# Mutating an antibody Fv against Agathobacter Prp

The target was the ribosomal processing cysteine protease Prp from Agathobacter.

Target sequence: MITVTIYQRCNNQHKEIIGYEMKGHAGYAESGFDIYCSAVSVLAITTANSLEQIAHVSIKEKESDGYLKIQITDEPNEASQILLQSMILGLKGILNDNGKKFLKVNFEEV

Starting Fv, numbered sequentially along each chain: VH: QVQLVQSGAEVRKPGASVKVSCKASGDTSIYYSISWVRQAPGQGLEWMGGILIYFNVENYAQAFQGRVTITANESTSTAYMELSSLRSEDTAIYYCARDKGGSFSFAYWGAGTLVTVSS VL: DIQMTQSPSTLSASIGDRVTITCRASEGIDDYLAWYQQKPGKAPKLLIYKASRLQSGAPSRFSGSGSGTDFTLTISSLQPDDFATYYCQQLYGWPLTFGGGTKLEIK

Structure prediction before any mutation:
């Protein structure tokens, strides 16, 4: 099972995405897992790079085998929210393409 | 504070369908889920399925696959559960439940809707 | 499906006792576990989420511990209001699943 947790913050009744966490089990042997693990990993990594290089926000990154956590440390901007919403749209696409067996998307308000 | 208000008790014959509603008030979050949990007389809690509102993604327990449909109308803050091909074993209290801005618990519960299936 | 095995199914205890209820997952669920209390004729009430976090408004005598596959709910000093049925629930993977429940009865 791959879990992705999207972190959101309430700011004057306005919600914004301030980070995400991906957990996956490396070496999970069930047929099809590797494809979905790769798709989620590319979304998560590309979004992290895009937050820095395209949205120009500072991020804190923690990475290890089967784990990635990203936190926006600046004030979020419009570009960062578009990029994060684009990642969420990609996750929706994976879930609708038979990904429900391998992927669970969670939300957490911080 | 979120309140979940469910539709009233229902009586049905075997083979019919039932649709139960759950209206949320007091919260404007779009990143939440609604689940349906049933409890037959003297039995435990059974998760039937749920919907991630933002994604419009549904998940169902295997025991109900093909018989249950969960939908939501965001403009009215109302979720629905429709159970078809009813049997006497479907006699139960049906709860709606939702998280509090997160996916790690059911913090809010409706009062339940009694559905009675009898011939 | 992730099976949740809850034990004991029934527990008799006296006011003031320390009570422990266990829940075991058929596979690793990290800390994605919640505990609920249910009284007859009422909807379940959330006590503990993320295995160990006390829900706002829940009495401090309730605590949760564990991660991975083995989890416990502890009541440090049993009160009259605590006689109820308790359920664990995993929220790690689809489908979400409940334990079978533990009915806590007065001895």
């Amino acid at each position: 099972m791959i879990t992705v947790t999207i972190y959101q913050r309430c700011n004057n009744q306005h919600k914004e995405i301030i980070g995400y966490e991906m957990k996956g089990h490396a070496g999970y042997a069930e047929s099809g897992f590797d494809i979905y693990c790769s798709a989620v990993s590319v979304l998560a990594i590309t979004t992290a790079n895009s937050l820095e290089q395209i949205a120009h926000v500072s991020i804190k990154e923690k990475e290890s085998d089967g784990y990635l956590k990203i936190q926006i440390t600046d004030e979020p901007n419009e570009a960062s929210q578009i990029l994060l919403q684009s990642m969420i749209l990609g996750l929706k696409g994976i879930l609708n393409d038979n990904g429900k067996k391998f992927l669970k998307v969670n939300f957490e308000e911080v | 504070q979120v309140q979940l208000v469910q539709s009233g008790a229902e009586v049905r014959k075997p083979g019919a369908s039932v649709k139960v509603s759950c209206k949320a008030s007091g919260d404007t979050s779009i990143y939440y889920s609604i689940s349906w949990v049933r409890q037959a007389p003297g039995q435990g809690l059974e998760w039937m399925g749920g919907i991630l509102i933002y994604f419009n993604v549904e998940n169902y327990a295997q025991a109900f696959q093909g018989r249950v449909t969960i939908t939501a109308n965001e403009s009215t803050s109302t979720a629905y559960m429709e159970l078809s091909s009813l049997r006497s074993e479907d006699t139960a209290i049906y709860y709606c439940a939702r998280d509090k801005g997160g996916s790690f618990s059911f913090a809010y519960w409706g009062a339940g809707t009694l559905v009675t299936v009898s011939s | 499906d992730i099976q949740m095995t809850q034990s004991p199914s029934t527990l008799s205890a006296s006011i003031g006792d320390r009570v422990t209820i266990t829940c075991r997952a058929s596979e690793g669920i990290d800390d994605y576990l919640a505990w609920y209390q249910q009284k007859p004729g009422k909807a379940p009430k959330l006590l503990i989420y993320k295995a160990s976090r006390l829900q706002s408004g829940a009495p401090s005598r309730f605590s949760g511990s564990g991660s991975g596959t083995d989890f416990t709910l502890t009541i440090s000093s049993l009160q009259p209001d605590d006689f109820a049925t308790y359920y664990c629930q995993q929220l790690y993977g689809w489908p979400l699943t409940f334990g079978g429940g533990t009915k806590l009865e007065i001895k």

All structures and binding outcomes described here were predicted by computer, and none was measured.

1. VH S29Y, in CDR-H1, was predicted to improve binding and became the incumbent. Serine had hydrogen-bonded to target K15, whereas tyrosine lay against both K15 and Q8 and hydrogen-bonded to Q8. The ring's reach and polar tip probably suited these long side chains, although the pose also shifted, bringing VH F55 against target L95.

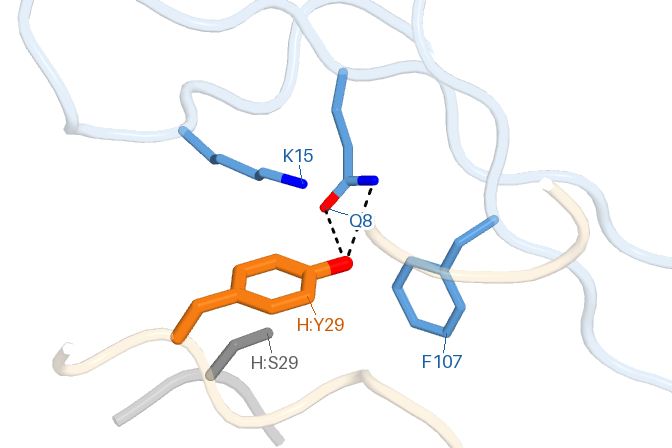
VH S29Y by target Q8, K15 and F107, with the old binder laid onto the new pose (old side chain gray, new orange, target blue). Throughout, dashed lines are the polar contacts of just the one model drawn; some don't hold up in repeat predictions, and the text doesn't count them.

2. VH Y29G+N56D was expected to be a weaker binder than the incumbent and was dropped. Glycine only grazed target K15, giving up the ring's contacts, and in CDR-H2 the aspartate lost the backbone hydrogen bond that N56 had made to target K100. The pose shifted, and either mutation could have been responsible.

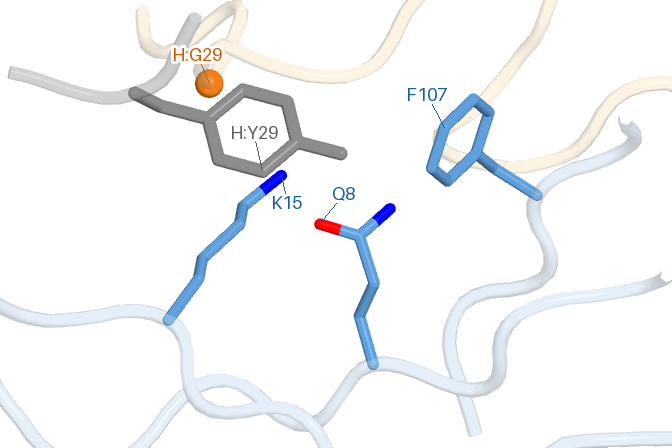
VH Y29G with target Q8, K15 and F107.

3. VH K100V + VL Y32E was predicted to impair binding severely. In CDR-H3, valine lost the lysine's salt bridge to target E109 and its backbone hydrogen bond to target K15. In CDR-L1, glutamate lost the tyrosine's hydrogen bond to target E108. Removing a positive charge and adding a negative one near two glutamates was plausibly unfavorable.

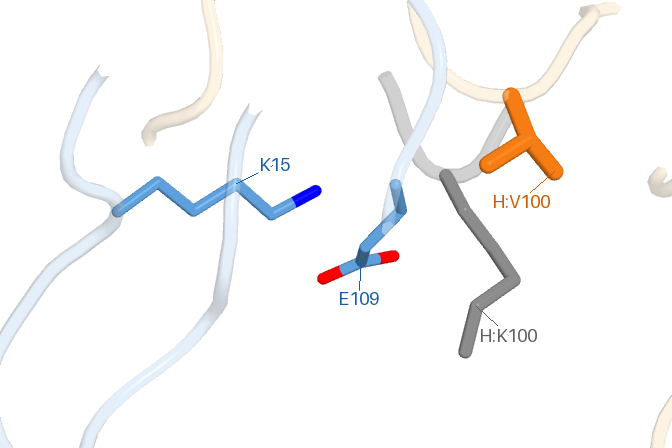
VH K100V with target K15 and E109.

4. With VH F55Y, in CDR-H2, a much weaker binder was expected. Phenylalanine had nestled among target I88, K92, L95, V105 and F107, a largely hydrophobic pocket between helix and strand. The tyrosine variant could not be placed reliably, perhaps because the pocket offered its hydroxyl neither room nor a partner.

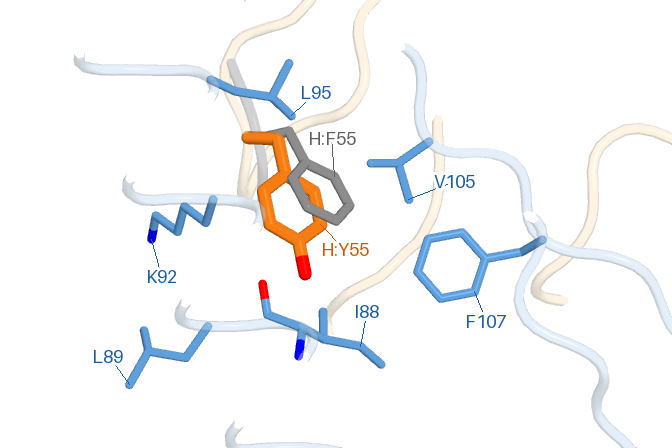
VH F55Y laid onto the earlier pose, among target I88, L89, K92, L95, V105 and F107.

5. VH Y29F+G102A was predicted to impair binding. Phenylalanine kept none of the tyrosine's contacts with target Q8 and K15. In CDR-H3, where glycine had only brushed target F107, alanine met target T5 and made a backbone hydrogen bond to E108. The Fv adopted a different pose, so the result could not be pinned on the missing hydroxyl.

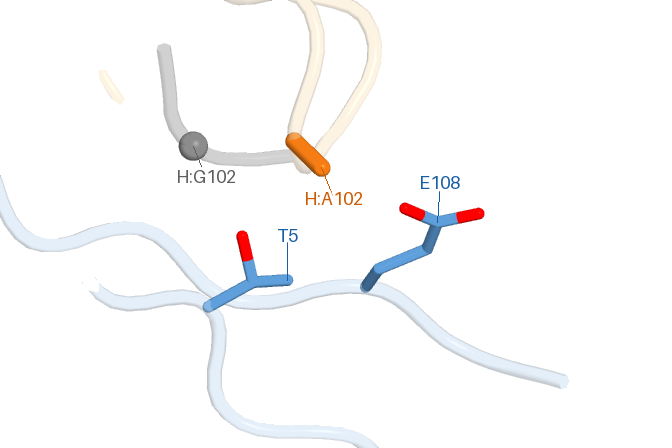
VH G102A by target T5 and E108, with the old binder laid onto the new pose.

6. VH G102N left predicted binding about the same, and the incumbent stayed. Asparagine merely skimmed target F107 and E108, adding little to glycine's slight contact. Changes elsewhere may have balanced out: VH V57 reached target L95, for example, while the framework residue VH E74 lost its salt bridge to target K92.

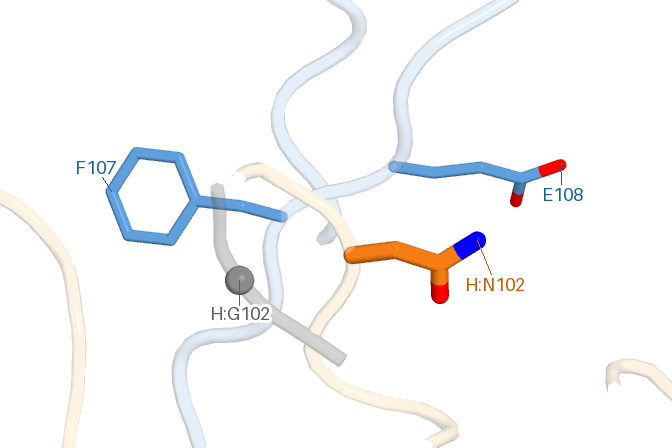
VH G102N with target F107 and E108.

7. VH G102W was expected to give a far weaker binder. Glycine had sat at the edge of target F107, and with tryptophan no dependable pose emerged. Since asparagine had been tolerated, the indole was probably too bulky to fit between the loop and the target's strands.

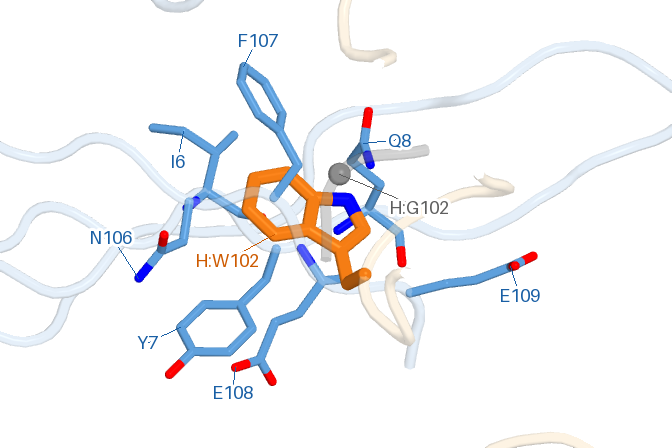
VH G102W laid onto the earlier pose, by target I6 to Q8 and N106 to E109.

8. For VL Y32W, the prediction was impaired binding. Tyrosine's hydrogen bond to target E108 gave way to a glancing contact, suggesting that the larger ring could not present a donor to the carboxylate as the phenol had.

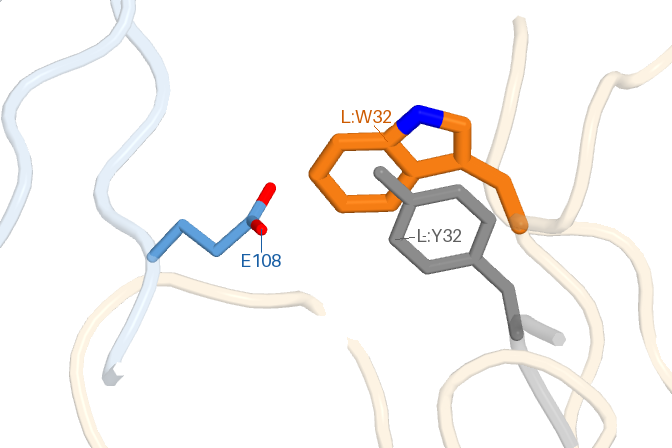
VL Y32W with target E108.

9. VH Y29D+K100V was expected to bind about as well as the incumbent and was not kept. Aspartate gave up target Q8 but lay against K15 and formed a salt bridge with it. Valine lost the lysine's bonds to target K15 and E109, and the pose shifted. The new ion pair may have offset these losses. Alternatively, VH K100V cost little, and VL Y32E mattered more in design 3.

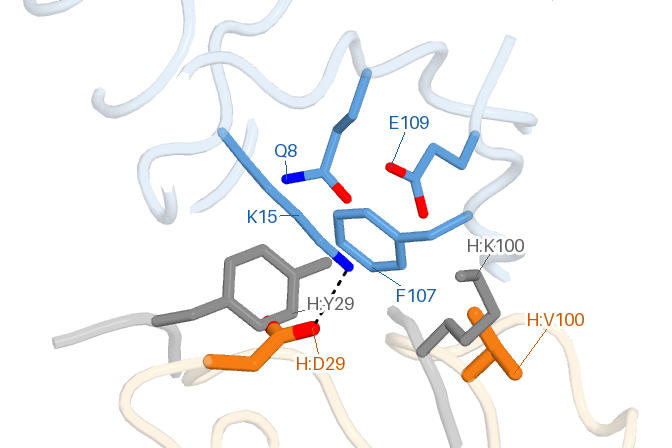
VH Y29D+K100V with target Q8, K15, F107 and E109.

10. VH F104K, in CDR-H3, was predicted to improve binding and joined VH S29Y in the incumbent. Phenylalanine had rested against target E108, while lysine hydrogen-bonded to the backbone of target F107. A flexible, positive donor probably suited this acidic stretch better than a nonpolar ring, even though VL R53 lost its hydrogen bond to the target E109 backbone.

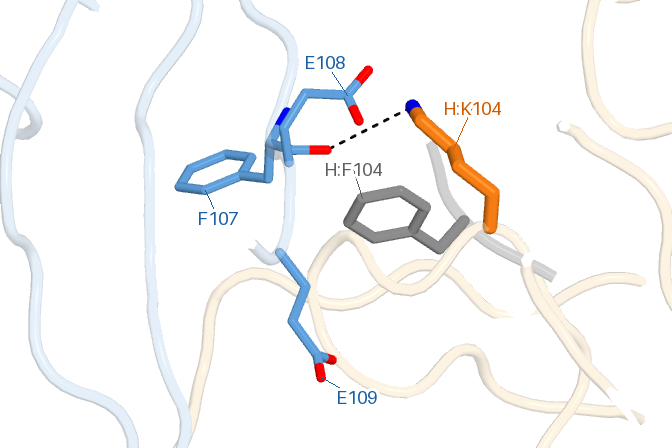
VH F104K with target F107, E108 and E109.

11. A much weaker binder was expected from VH A107P + VL L91S. Neither original residue, in CDR-H3 and CDR-L3 respectively, had held a steady contact with the target, yet the variant had no reliable pose. Direct contacts did not explain this, though altered loop shape or support might have.

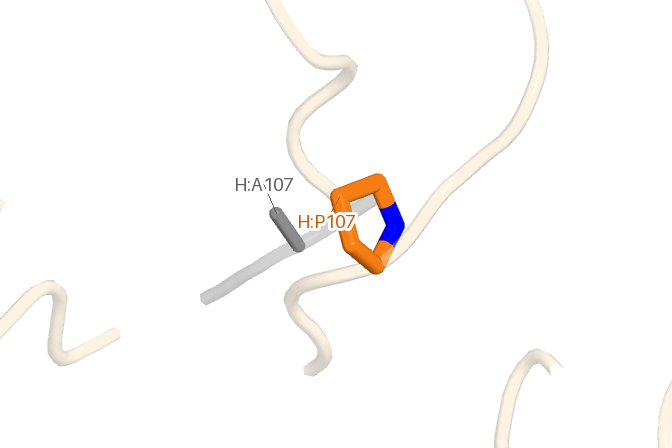
VH A107P, with no target residue near enough to draw.

12. VL L91S alone was predicted to impair binding, though less than the pair had. Neither leucine nor serine consistently touched the target, but two CDR-H3 hydrogen bonds disappeared: VH G102 to the target E109 backbone and VH K104 to the target F107 backbone. Leucine may therefore have propped that loop in place.

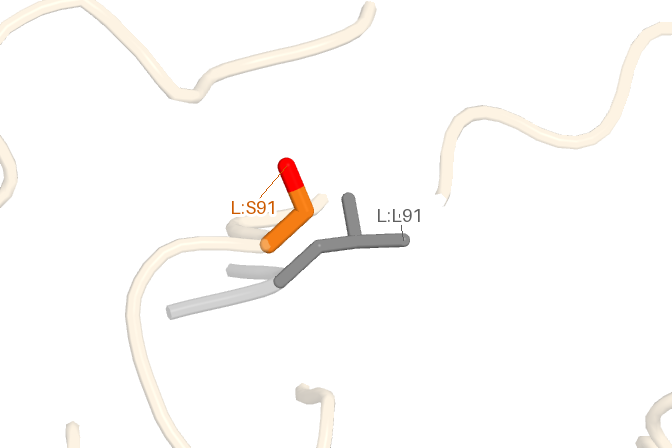
VL L91S, with no target residue near enough to draw.

13. VH V57A+G102N was expected to be a weaker binder. In CDR-H2, alanine scarcely reached target K100, against which valine had rested. Asparagine lost the main-chain hydrogen bond that glycine made with target E109 in this incumbent. That might have made the previously neutral G102N costly, but its effect could not be separated from that of V57A.

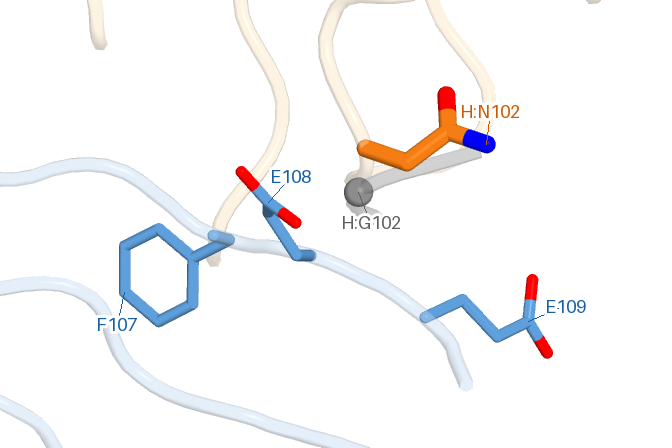
VH G102N with target F107, E108 and E109.

14. VH L52H+S103N was predicted to improve binding, and both mutations entered the incumbent. Position 52, in CDR-H2, stayed peripheral, trading a faint contact with target V105 for one with F107. In CDR-H3, asparagine hydrogen-bonded to target E109, which serine had hardly reached, while VH K104 lost its bond to target F107. The longer amide seemed the likelier contributor, but neither mutation was tested alone.

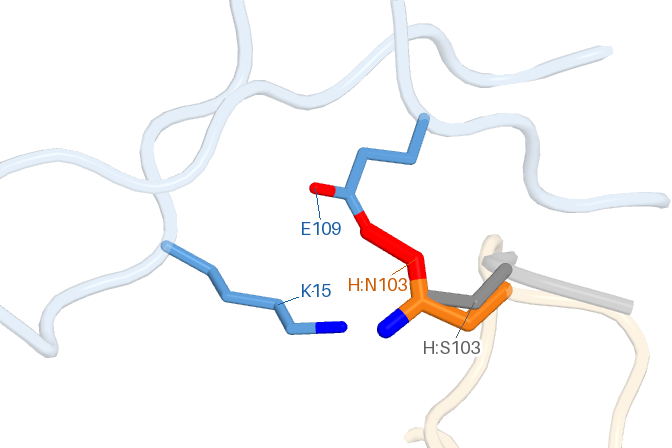
VH S103N with target K15 and E109.

15. The reversion VH Y29S was predicted to impair binding greatly. Serine made no lasting contact where tyrosine had engaged target Q8 and K15. This single mutation supported the inference from design 1 that reaching these residues mattered.

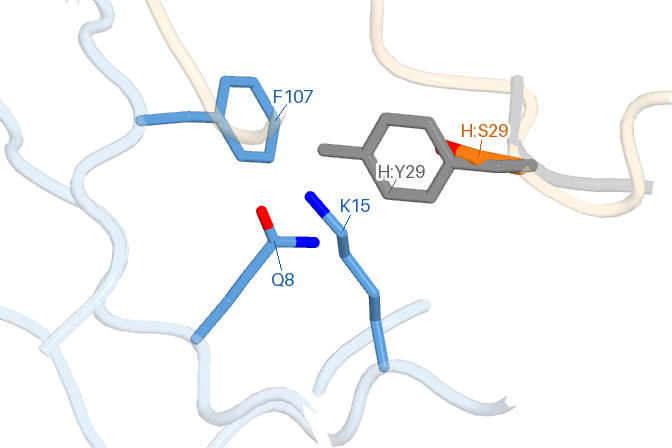
VH Y29S with target Q8, K15 and F107.

16. VH Y54V, in CDR-H2, was expected to be a far weaker binder. Tyrosine had lain across I88 and K92 on the target helix, and the valine variant found no convincing placement. A short, branched side chain probably could not cover the same surface.

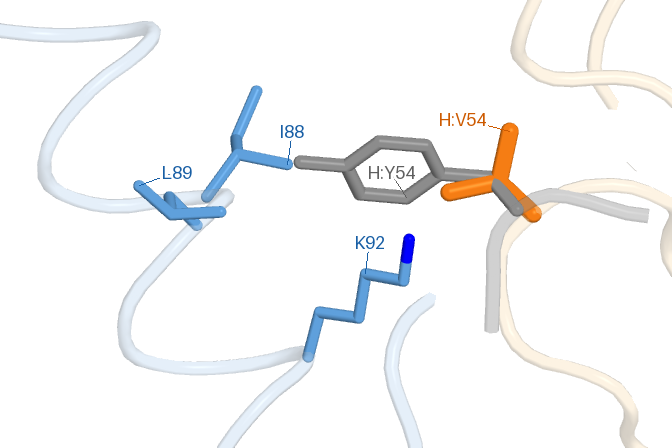
VH Y54V laid onto the earlier design's position near target I88, L89 and K92.

The best overall was design 14, carrying VH S29Y+L52H+S103N+F104K with VL unchanged. It was expected to be a much stronger binder than the starting Fv, and its interface was modelled with confidence.

Final sequence: VH: QVQLVQSGAEVRKPGASVKVSCKASGDTYIYYSISWVRQAPGQGLEWMGGIHIYFNVENYAQAFQGRVTITANESTSTAYMELSSLRSEDTAIYYCARDKGGNKSFAYWGAGTLVTVSS VL: DIQMTQSPSTLSASIGDRVTITCRASEGIDDYLAWYQQKPGKAPKLLIYKASRLQSGAPSRFSGSGSGTDFTLTISSLQPDDFATYYCQQLYGWPLTFGGGTKLEIK

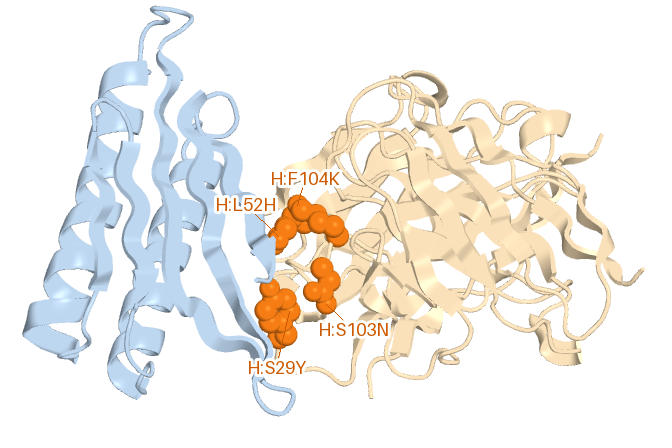
The final complex, with the target pale blue, the binder pale orange and side chains that differ from the start as orange spheres.

The predictions favored aromatic cover for the target's hydrophobic patch: phenylalanine at VH 55 in the pocket and tyrosine at VH 54 on the helix. VH Y31 also lay against target I88 and F107, but was never varied. At VH 29 they favored tyrosine, which engaged target Q8 and K15. Aspartate was a possible alternative, tested only alongside VH K100V.

Around target E108 and E109, they favored hydrogen-bond donors and positive charge. VL Y32 and VL K50 engaged E108, while VH N103 and the backbone of VH G102 bonded to E109. Lysine was preferred to phenylalanine at VH 104, although its hydrogen bond did not persist in the final model.

The changes to avoid, on these predictions, were a hydroxyl on the ring at VH 55, valine at VH 54, serine at VH 29, tryptophan at VH 102 or VL 32, and probably an acid facing target E108. They also favored keeping VL L91, which mattered even without a steady contact with the target.